# Substitutions in a minibinder against a DUF6293 domain-containing protein

Target sequence, from a DUF6293 domain-containing protein: MGKKKLIKYFLREKPSMMLVRLRDKSKPRYPSIIAKEVDCTYAHTVRVLQELEKHGLITFEKKGRRKIIRLTKEGQEIADSLLKLINLLEK

Starting minibinder, 67 residues: MKNKIKKIIKAVIKTALKNGDDDVAEDLLKSYGSDEEEALDIARLYAELTDDIEDALDLIEEIEKED

The predicted pose of the binder on its target:
Amino acid sequence: MGKKKLIKYFLREKPSMMLVRLRDKSKPRYPSIIAKEVDCTYAHTVRVLQELEKHGLITFEKKGRRKIIRLTKEGQEIADSLLKLINLLEK
Amino acid sequence: MKNKIKKIIKAVIKTALKNGDDDVAEDLLKSYGSDEEEALDIARLYAELTDDIEDALDLIEEIEKED
Repeated sequence: MGKKKLIKYFLREKPSMMLVRLRDKSKPRYPSIIAKEVDCTYAHTVRVLQELEKHGLITFEKKGRRKIIRLTKEGQEIADSLLKLINLLEK
Repeated sequence: MKNKIKKIIKAVIKTALKNGDDDVAEDLLKSYGSDEEEALDIARLYAELTDDIEDALDLIEEIEKED
């Protein structure tokens, strides 16, 4: 049931790229920055991210007065697989 | 009622610009003119993820409770 809903998101470019961009741990991952990186509206980005949290792929963590996003273990595995697929398709 | 929504949107735009989130401010400006419900939704989503505008969250909750 949950996996069926997730495939709907990851057959689309923007949600897939959102999860892939979260792999970058060198700097804080704010939702507004993710939206900018994938060229998507803030509202759509947050709605997708909230669904990913609902399915256990990410968490929102408070850092000071703002929240950042972190991948869960399952989210990391999916993000790595998506990047691998993207690399194969762009060969 | 619409005056309260306008104040909320203005406050969130100001905070977004302060935080360097110019794209959020632009989204709010675009939506406010054409889709007030979407603009309020953007404002609420931003406010929930940014403690800098906690007073705006309280006002948004007050407006949503009245609706």

The target site spanned helices (P31, S32, K36, Y42, A43, V46, R47, Q50), strands (F60, K62, R66, K67) and loops (C40, T41, R65), mixing hydrophobic side chains with many basic ones. Structures and outcomes alike were computed, so each verdict came from a prediction rather than an assay. Each trial was built on the running best and compared with it.

## Trial 1: L45N, Y46I, T50W and D52Q

Binder helix 3 took L to N at position 45 and Y to I at position 46, and the following loop took T to W at position 50 and D to Q at position 52. The starting design had no reliable placement on the target, so the old contacts were unknown. The set was predicted to be deleterious. The variant's placement was also uncertain, and no single substitution could be blamed.

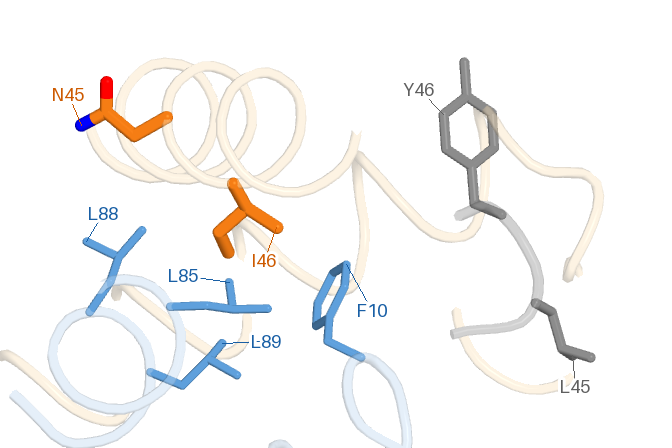
Y46I and L45N near target F10, L85, L88 and L89, with the old binder laid onto the new pose, old side chains gray, new ones orange and target residues blue. Dashes in these pictures mark polar contacts in a single prediction; the text goes by what most predictions agree on, which may be fewer bonds.

## Trial 2: N19V and L49I

This trial combined N to V at position 19, in helix 1, with L to I at position 49, in helix 3, neither of which had assignable partners. The modelled interaction got weaker. No dependable contacts emerged to explain why.

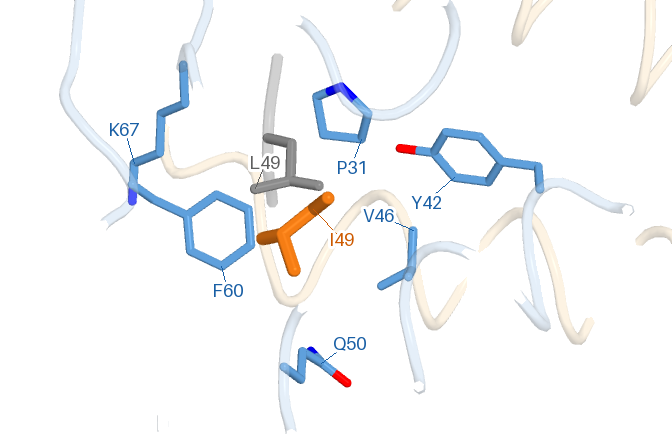
L49I with target P31, Y42, V46, Q50, F60 and K67.

## Trial 3: I42M and Y46F

Helix 3 received I to M at position 42 and Y to F at position 46, which removed a branch and a hydroxyl. The pair was predicted to be deleterious, and the binder's position stayed unresolved.

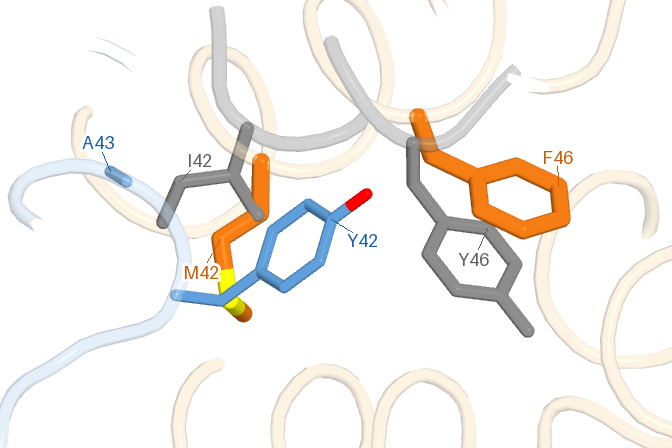
I42M and Y46F beside target Y42 and A43.

## Trial 4: I42L and Y46L

The same residues changed again, I to L at position 42 and Y to L at position 46. With these leucines the modelled interaction weakened, and there was no trustworthy interface to interpret.

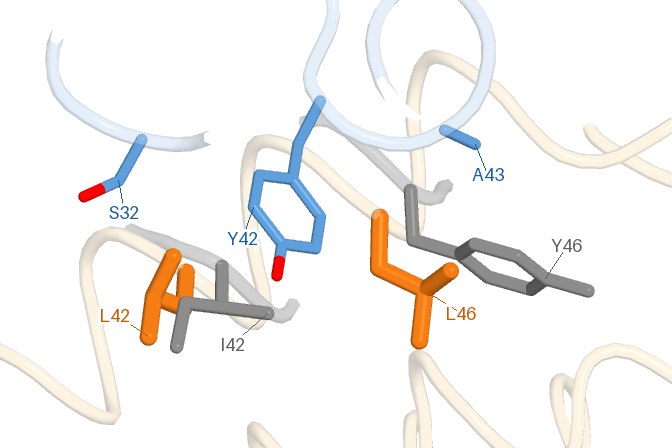
I42L and Y46L near target S32, Y42 and A43, with the old binder laid onto the new pose.

## Trial 5: D27R

D to R at position 27 reversed a charge in helix 2, at a residue with no established partner. The reversal was predicted to be deleterious. Added positive charge might suit a basic site poorly, but the complex was too uncertain to confirm that.

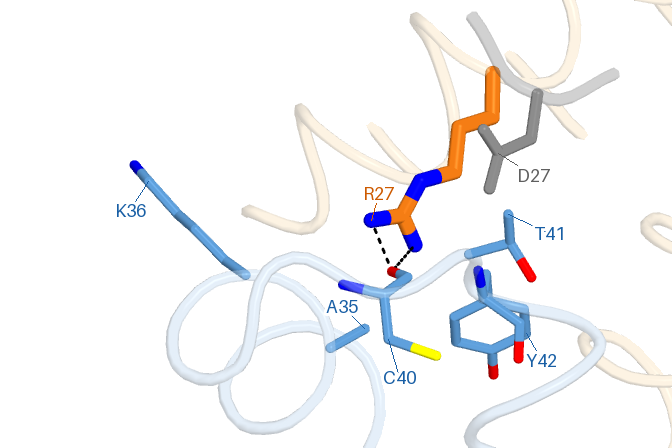
D27R with target A35, K36, C40, T41 and Y42.

## Trial 6: L49M

Still on the starting design, L to M at position 49 exchanged a branched hydrophobic side chain for a linear one. The substitution was predicted to be beneficial, and the variant became the running best.

The binder now had a well-defined placement. Its M49 lay against target P31, F60 and K67, and its backbone hydrogen-bonded to that of K67. Methionine's reach and flexibility probably fitted this patch better than leucine's forked end.

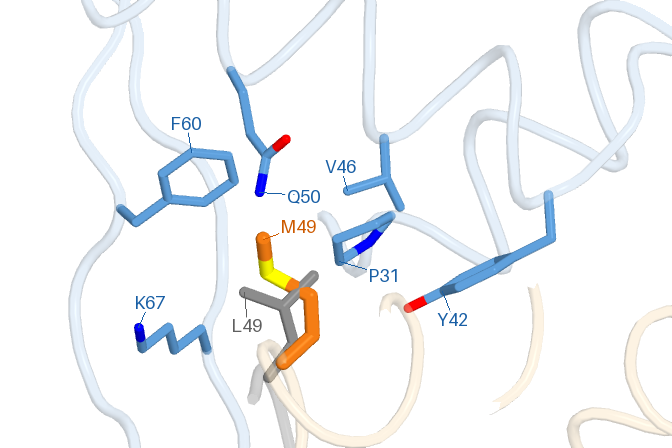
L49M among target P31, Y42, V46, Q50, F60 and K67.

## Trial 7: D21L and D51R

Two loop residues changed, D to L at position 21 and D to R at position 51. Binder D21 had touched and hydrogen-bonded to target S32 and formed a salt bridge with R66. Binder D51 had contacted target K62 and R65, with a salt bridge to the first and a backbone hydrogen bond to the second.

The modelled interaction became far weaker, and the binder could no longer be placed reliably. Losing both acids while bringing an arginine toward basic residues was the likely cause, though the effects were not separated.

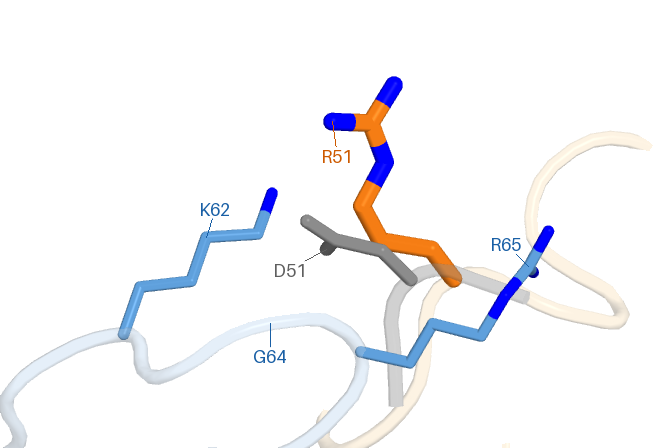
D51R beside target K62, G64 and R65.

## Trial 8: D21W

D to W at position 21 altered only the partner of target S32 and R66. It was predicted to be strongly deleterious. The defined binding mode disappeared, suggesting that this spot suited a small, charged hydrogen-bond acceptor better than a bulky hydrophobic group.

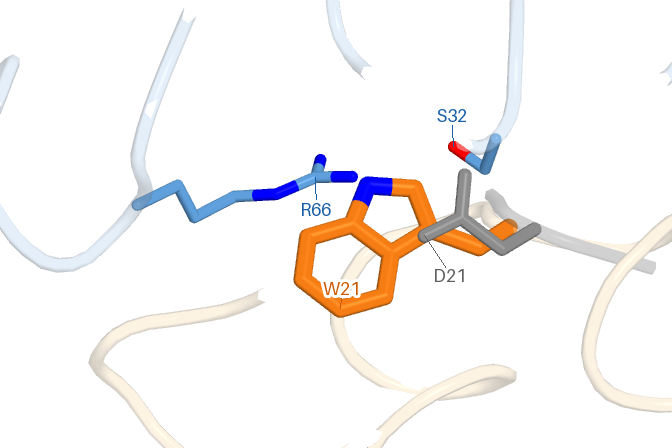
D21W near target S32 and R66, with the variant laid onto the earlier design's pose.

## Trial 9: M49I

M to I at position 49 replaced the residue resting on target P31, F60 and K67. The modelled interaction weakened sharply, leaving no credible arrangement of the two chains. Hydrophobicity alone was apparently insufficient, perhaps because isoleucine is shorter and branches next to the backbone.

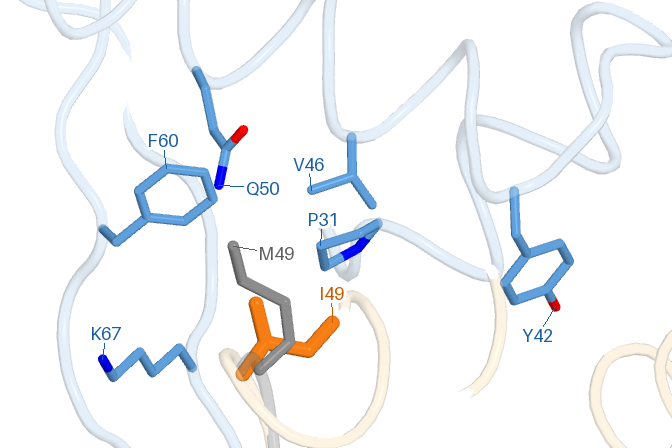
M49I among target P31, Y42, V46, Q50, F60 and K67.

## Trial 10: D27E and L45A

D to E at position 27 came with L to A at position 45. Binder D27 had only grazed target T41 and Y42, while binder L45 had sat against target A43, V46 and R47. The pair was predicted to be strongly beneficial and was carried forward.

Binder E27 made fuller contact with target T41 and Y42 and hydrogen-bonded to the Y42 backbone. Binder A45 settled against target Y42, A43 and V46. Elsewhere, binder D23 gained a salt bridge with target K36, and binder E38 lost one with target R47. The longer acid plausibly supplied missing reach while alanine let helix 3 sit closer, but neither was tested alone.

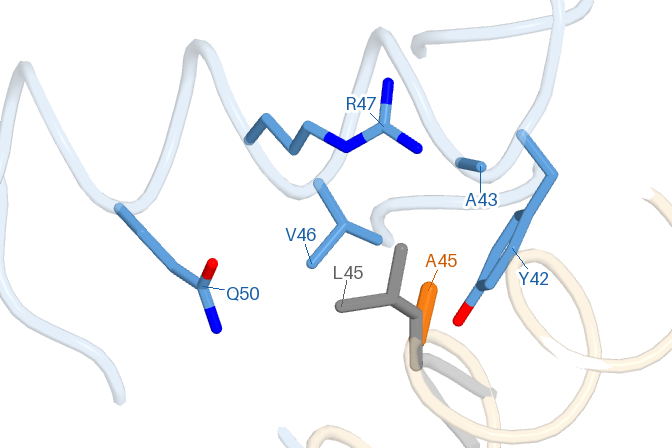
L45A facing target Y42, A43, V46, R47 and Q50.

## Trial 11: I13V, D41E, T50V and D67Q

The substitutions were I to V at position 13, D to E at position 41, T to V at position 50 and D to Q at position 67. Binder D41, in helix 3, had a salt bridge with target R47, and binder T50 brushed target R65 and R66. The binder's I13, in helix 1, and terminal D67 had no persistent contacts.

The modelled interaction got stronger, and all four entered the running best. Binder V50 leaned on target R66, and binder E41 met target A43, without the R47 bridge in this model. Positions 13 and 67 stayed out of contact, and binder D51 lost its packing against target K62. Closer packing at position 50 may have helped, but its share was unknown.

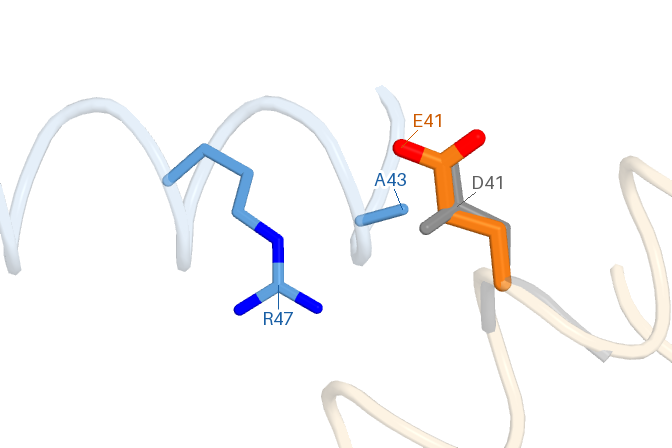
D41E beside target A43 and R47.

## Trial 12: E27N and M49W

E to N at position 27 was paired with M to W at position 49. Binder E27 had touched target T41 and hydrogen-bonded to the Y42 backbone, and binder M49 by now contacted target P31, V46, F60 and K67. Together they were predicted to be highly deleterious. No reliable contacts remained. Asparagine may have been too short, tryptophan too large, or both.

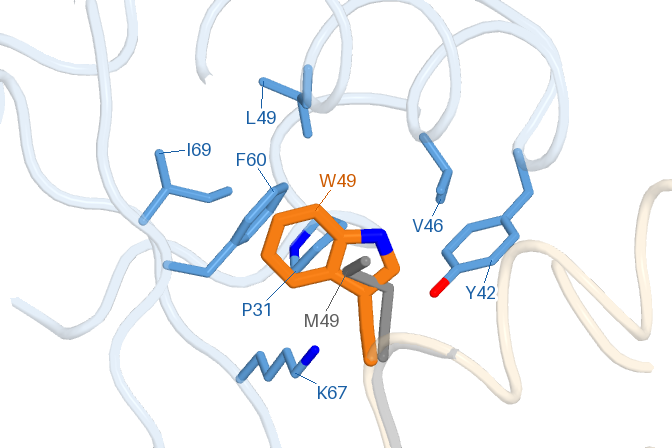
M49W near target P31, Y42, V46, L49, F60, K67 and I69, with the variant laid onto the earlier design's pose.

## Trial 13: M49I and V50D

M to I at position 49 changed the residue on the hydrophobic patch, and V to D at position 50 changed the one against target R66. A much weaker modelled interaction followed.

Binder I49 kept target P31, F60 and the K67 backbone bond but no longer packed against V46 or K67. Binder D50 reached target P31, S32 and Y42, with hydrogen bonds to S32, Y42 and R66 and a salt bridge to R66. Contacts also formed with target A43 and R47, while binder D23 lost target K36 and binder N19 stopped packing against target R66. The gains apparently did not offset the poorer fit at position 49 and the other losses, although the aspartate's own effect was not isolated.

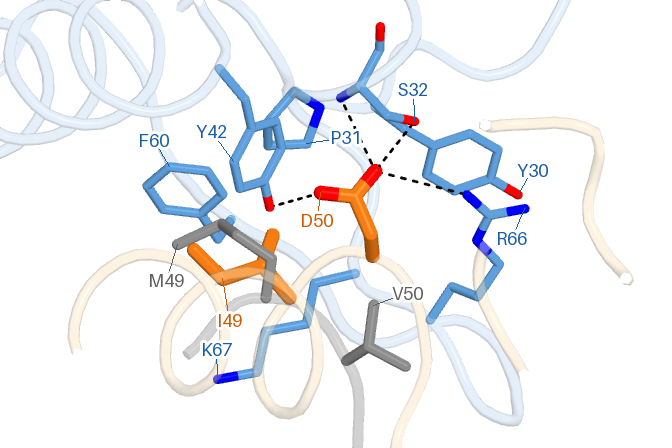
M49I and V50D with target Y30, P31, S32, Y42, F60, R66 and K67.

## Trial 14: A56V

A to V at position 56 enlarged a helix 4 residue that had no lasting contact with the target. This was predicted to be beneficial and was kept. Valine made no such contact either, so the interface did not explain the gain. Better packing within the binder was one possibility.

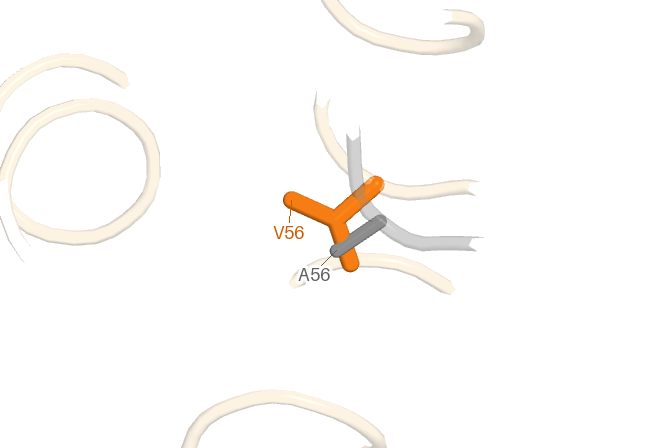
A56V, with no target residue close enough to draw.

## Trial 15: T15V

T to V at position 15 swapped a hydroxyl for a methyl at a helix 1 residue outside the interface. The substitution was predicted to be neutral and was not retained. Valine likewise found no steady partner on the target.

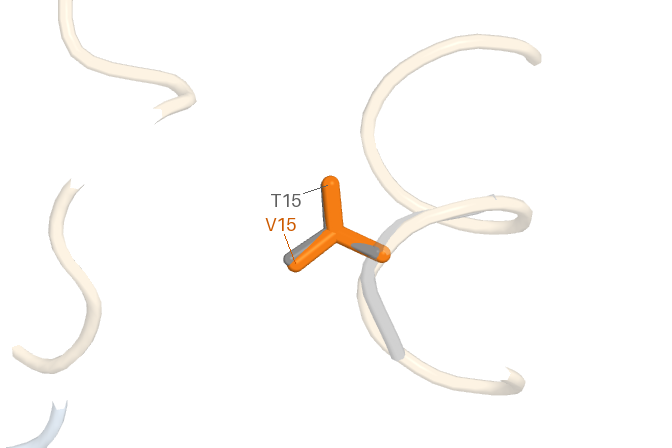
T15V, with no target residue near enough to show.

## Trial 16: N19F, V24A, E27D and M49Q

This trial made N to F at position 19, V to A at position 24, E to D at position 27 and M to Q at position 49. The old residues had engaged, in order, target R66, Y42, T41 with the Y42 backbone, and the hydrophobic patch. The modelled interaction got far weaker.

Binder F19 lay against target R65 and R66 but lost its backbone hydrogen bond to R66, and binder A24 still met target Y42. Binder D27 only skimmed target T41 and Y42, while binder Q49 kept most of methionine's contacts but put a polar amide on a nonpolar surface. Binder K18 also approached the like charge of target R65, and binder D23 lost its bridge to target K36. Any of these could have contributed.

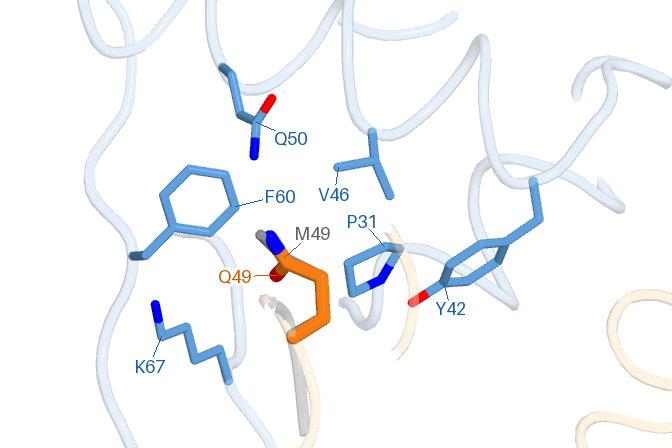
M49Q among target P31, Y42, V46, Q50, F60 and K67.

## The final design and what the target favored

The overall best came from trial 14: MKNKIKKIIKAVVKTALKNGDDDVAEELLKSYGSDEEEALEIARAYAEMVDDIEDVLDLIEEIEKEQ

It carried I13V, D27E, D41E, L45A, L49M, T50V, A56V and D67Q. Its modelled interaction was well defined and far stronger than that of the start.

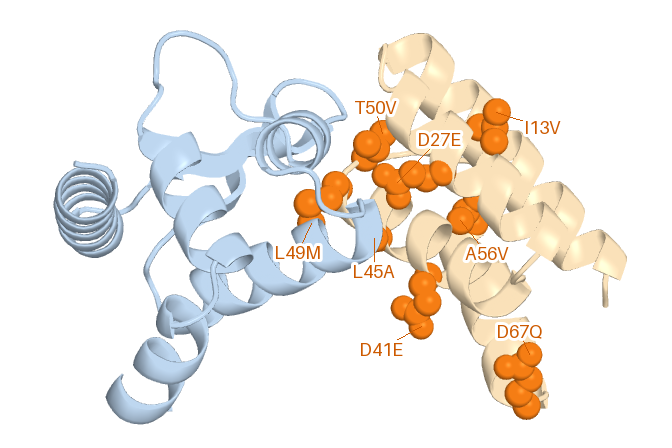
The final complex, with the target pale blue, the binder pale orange and side chains that differ from the start as orange spheres.

The predictions favored a flexible, unbranched hydrophobic residue at binder position 49, where methionine covered target P31, V46, F60 and K67. They also favored aspartate at position 21, facing target S32 and R66. Single substitutions supported both preferences. Glutamate at 27, reaching the target Y42 backbone, and a small alanine at 45 were favored as a pair, and valine at 50 only within a group.

Around these, binder V24 and Y46 covered target Y42, and binder N19 and E48 hydrogen-bonded to target R66 and Q50, respectively. Binder acids D23, E41, D51 and D52 formed salt bridges with target K36, R47, K62 and R65, in that order.

The predictions argued against leucine or isoleucine at 49 and hydrophobic bulk at 21. Less certainly, they disfavored tryptophan or glutamine at 49, shorter side chains at 27, and added positive charge facing this basic site.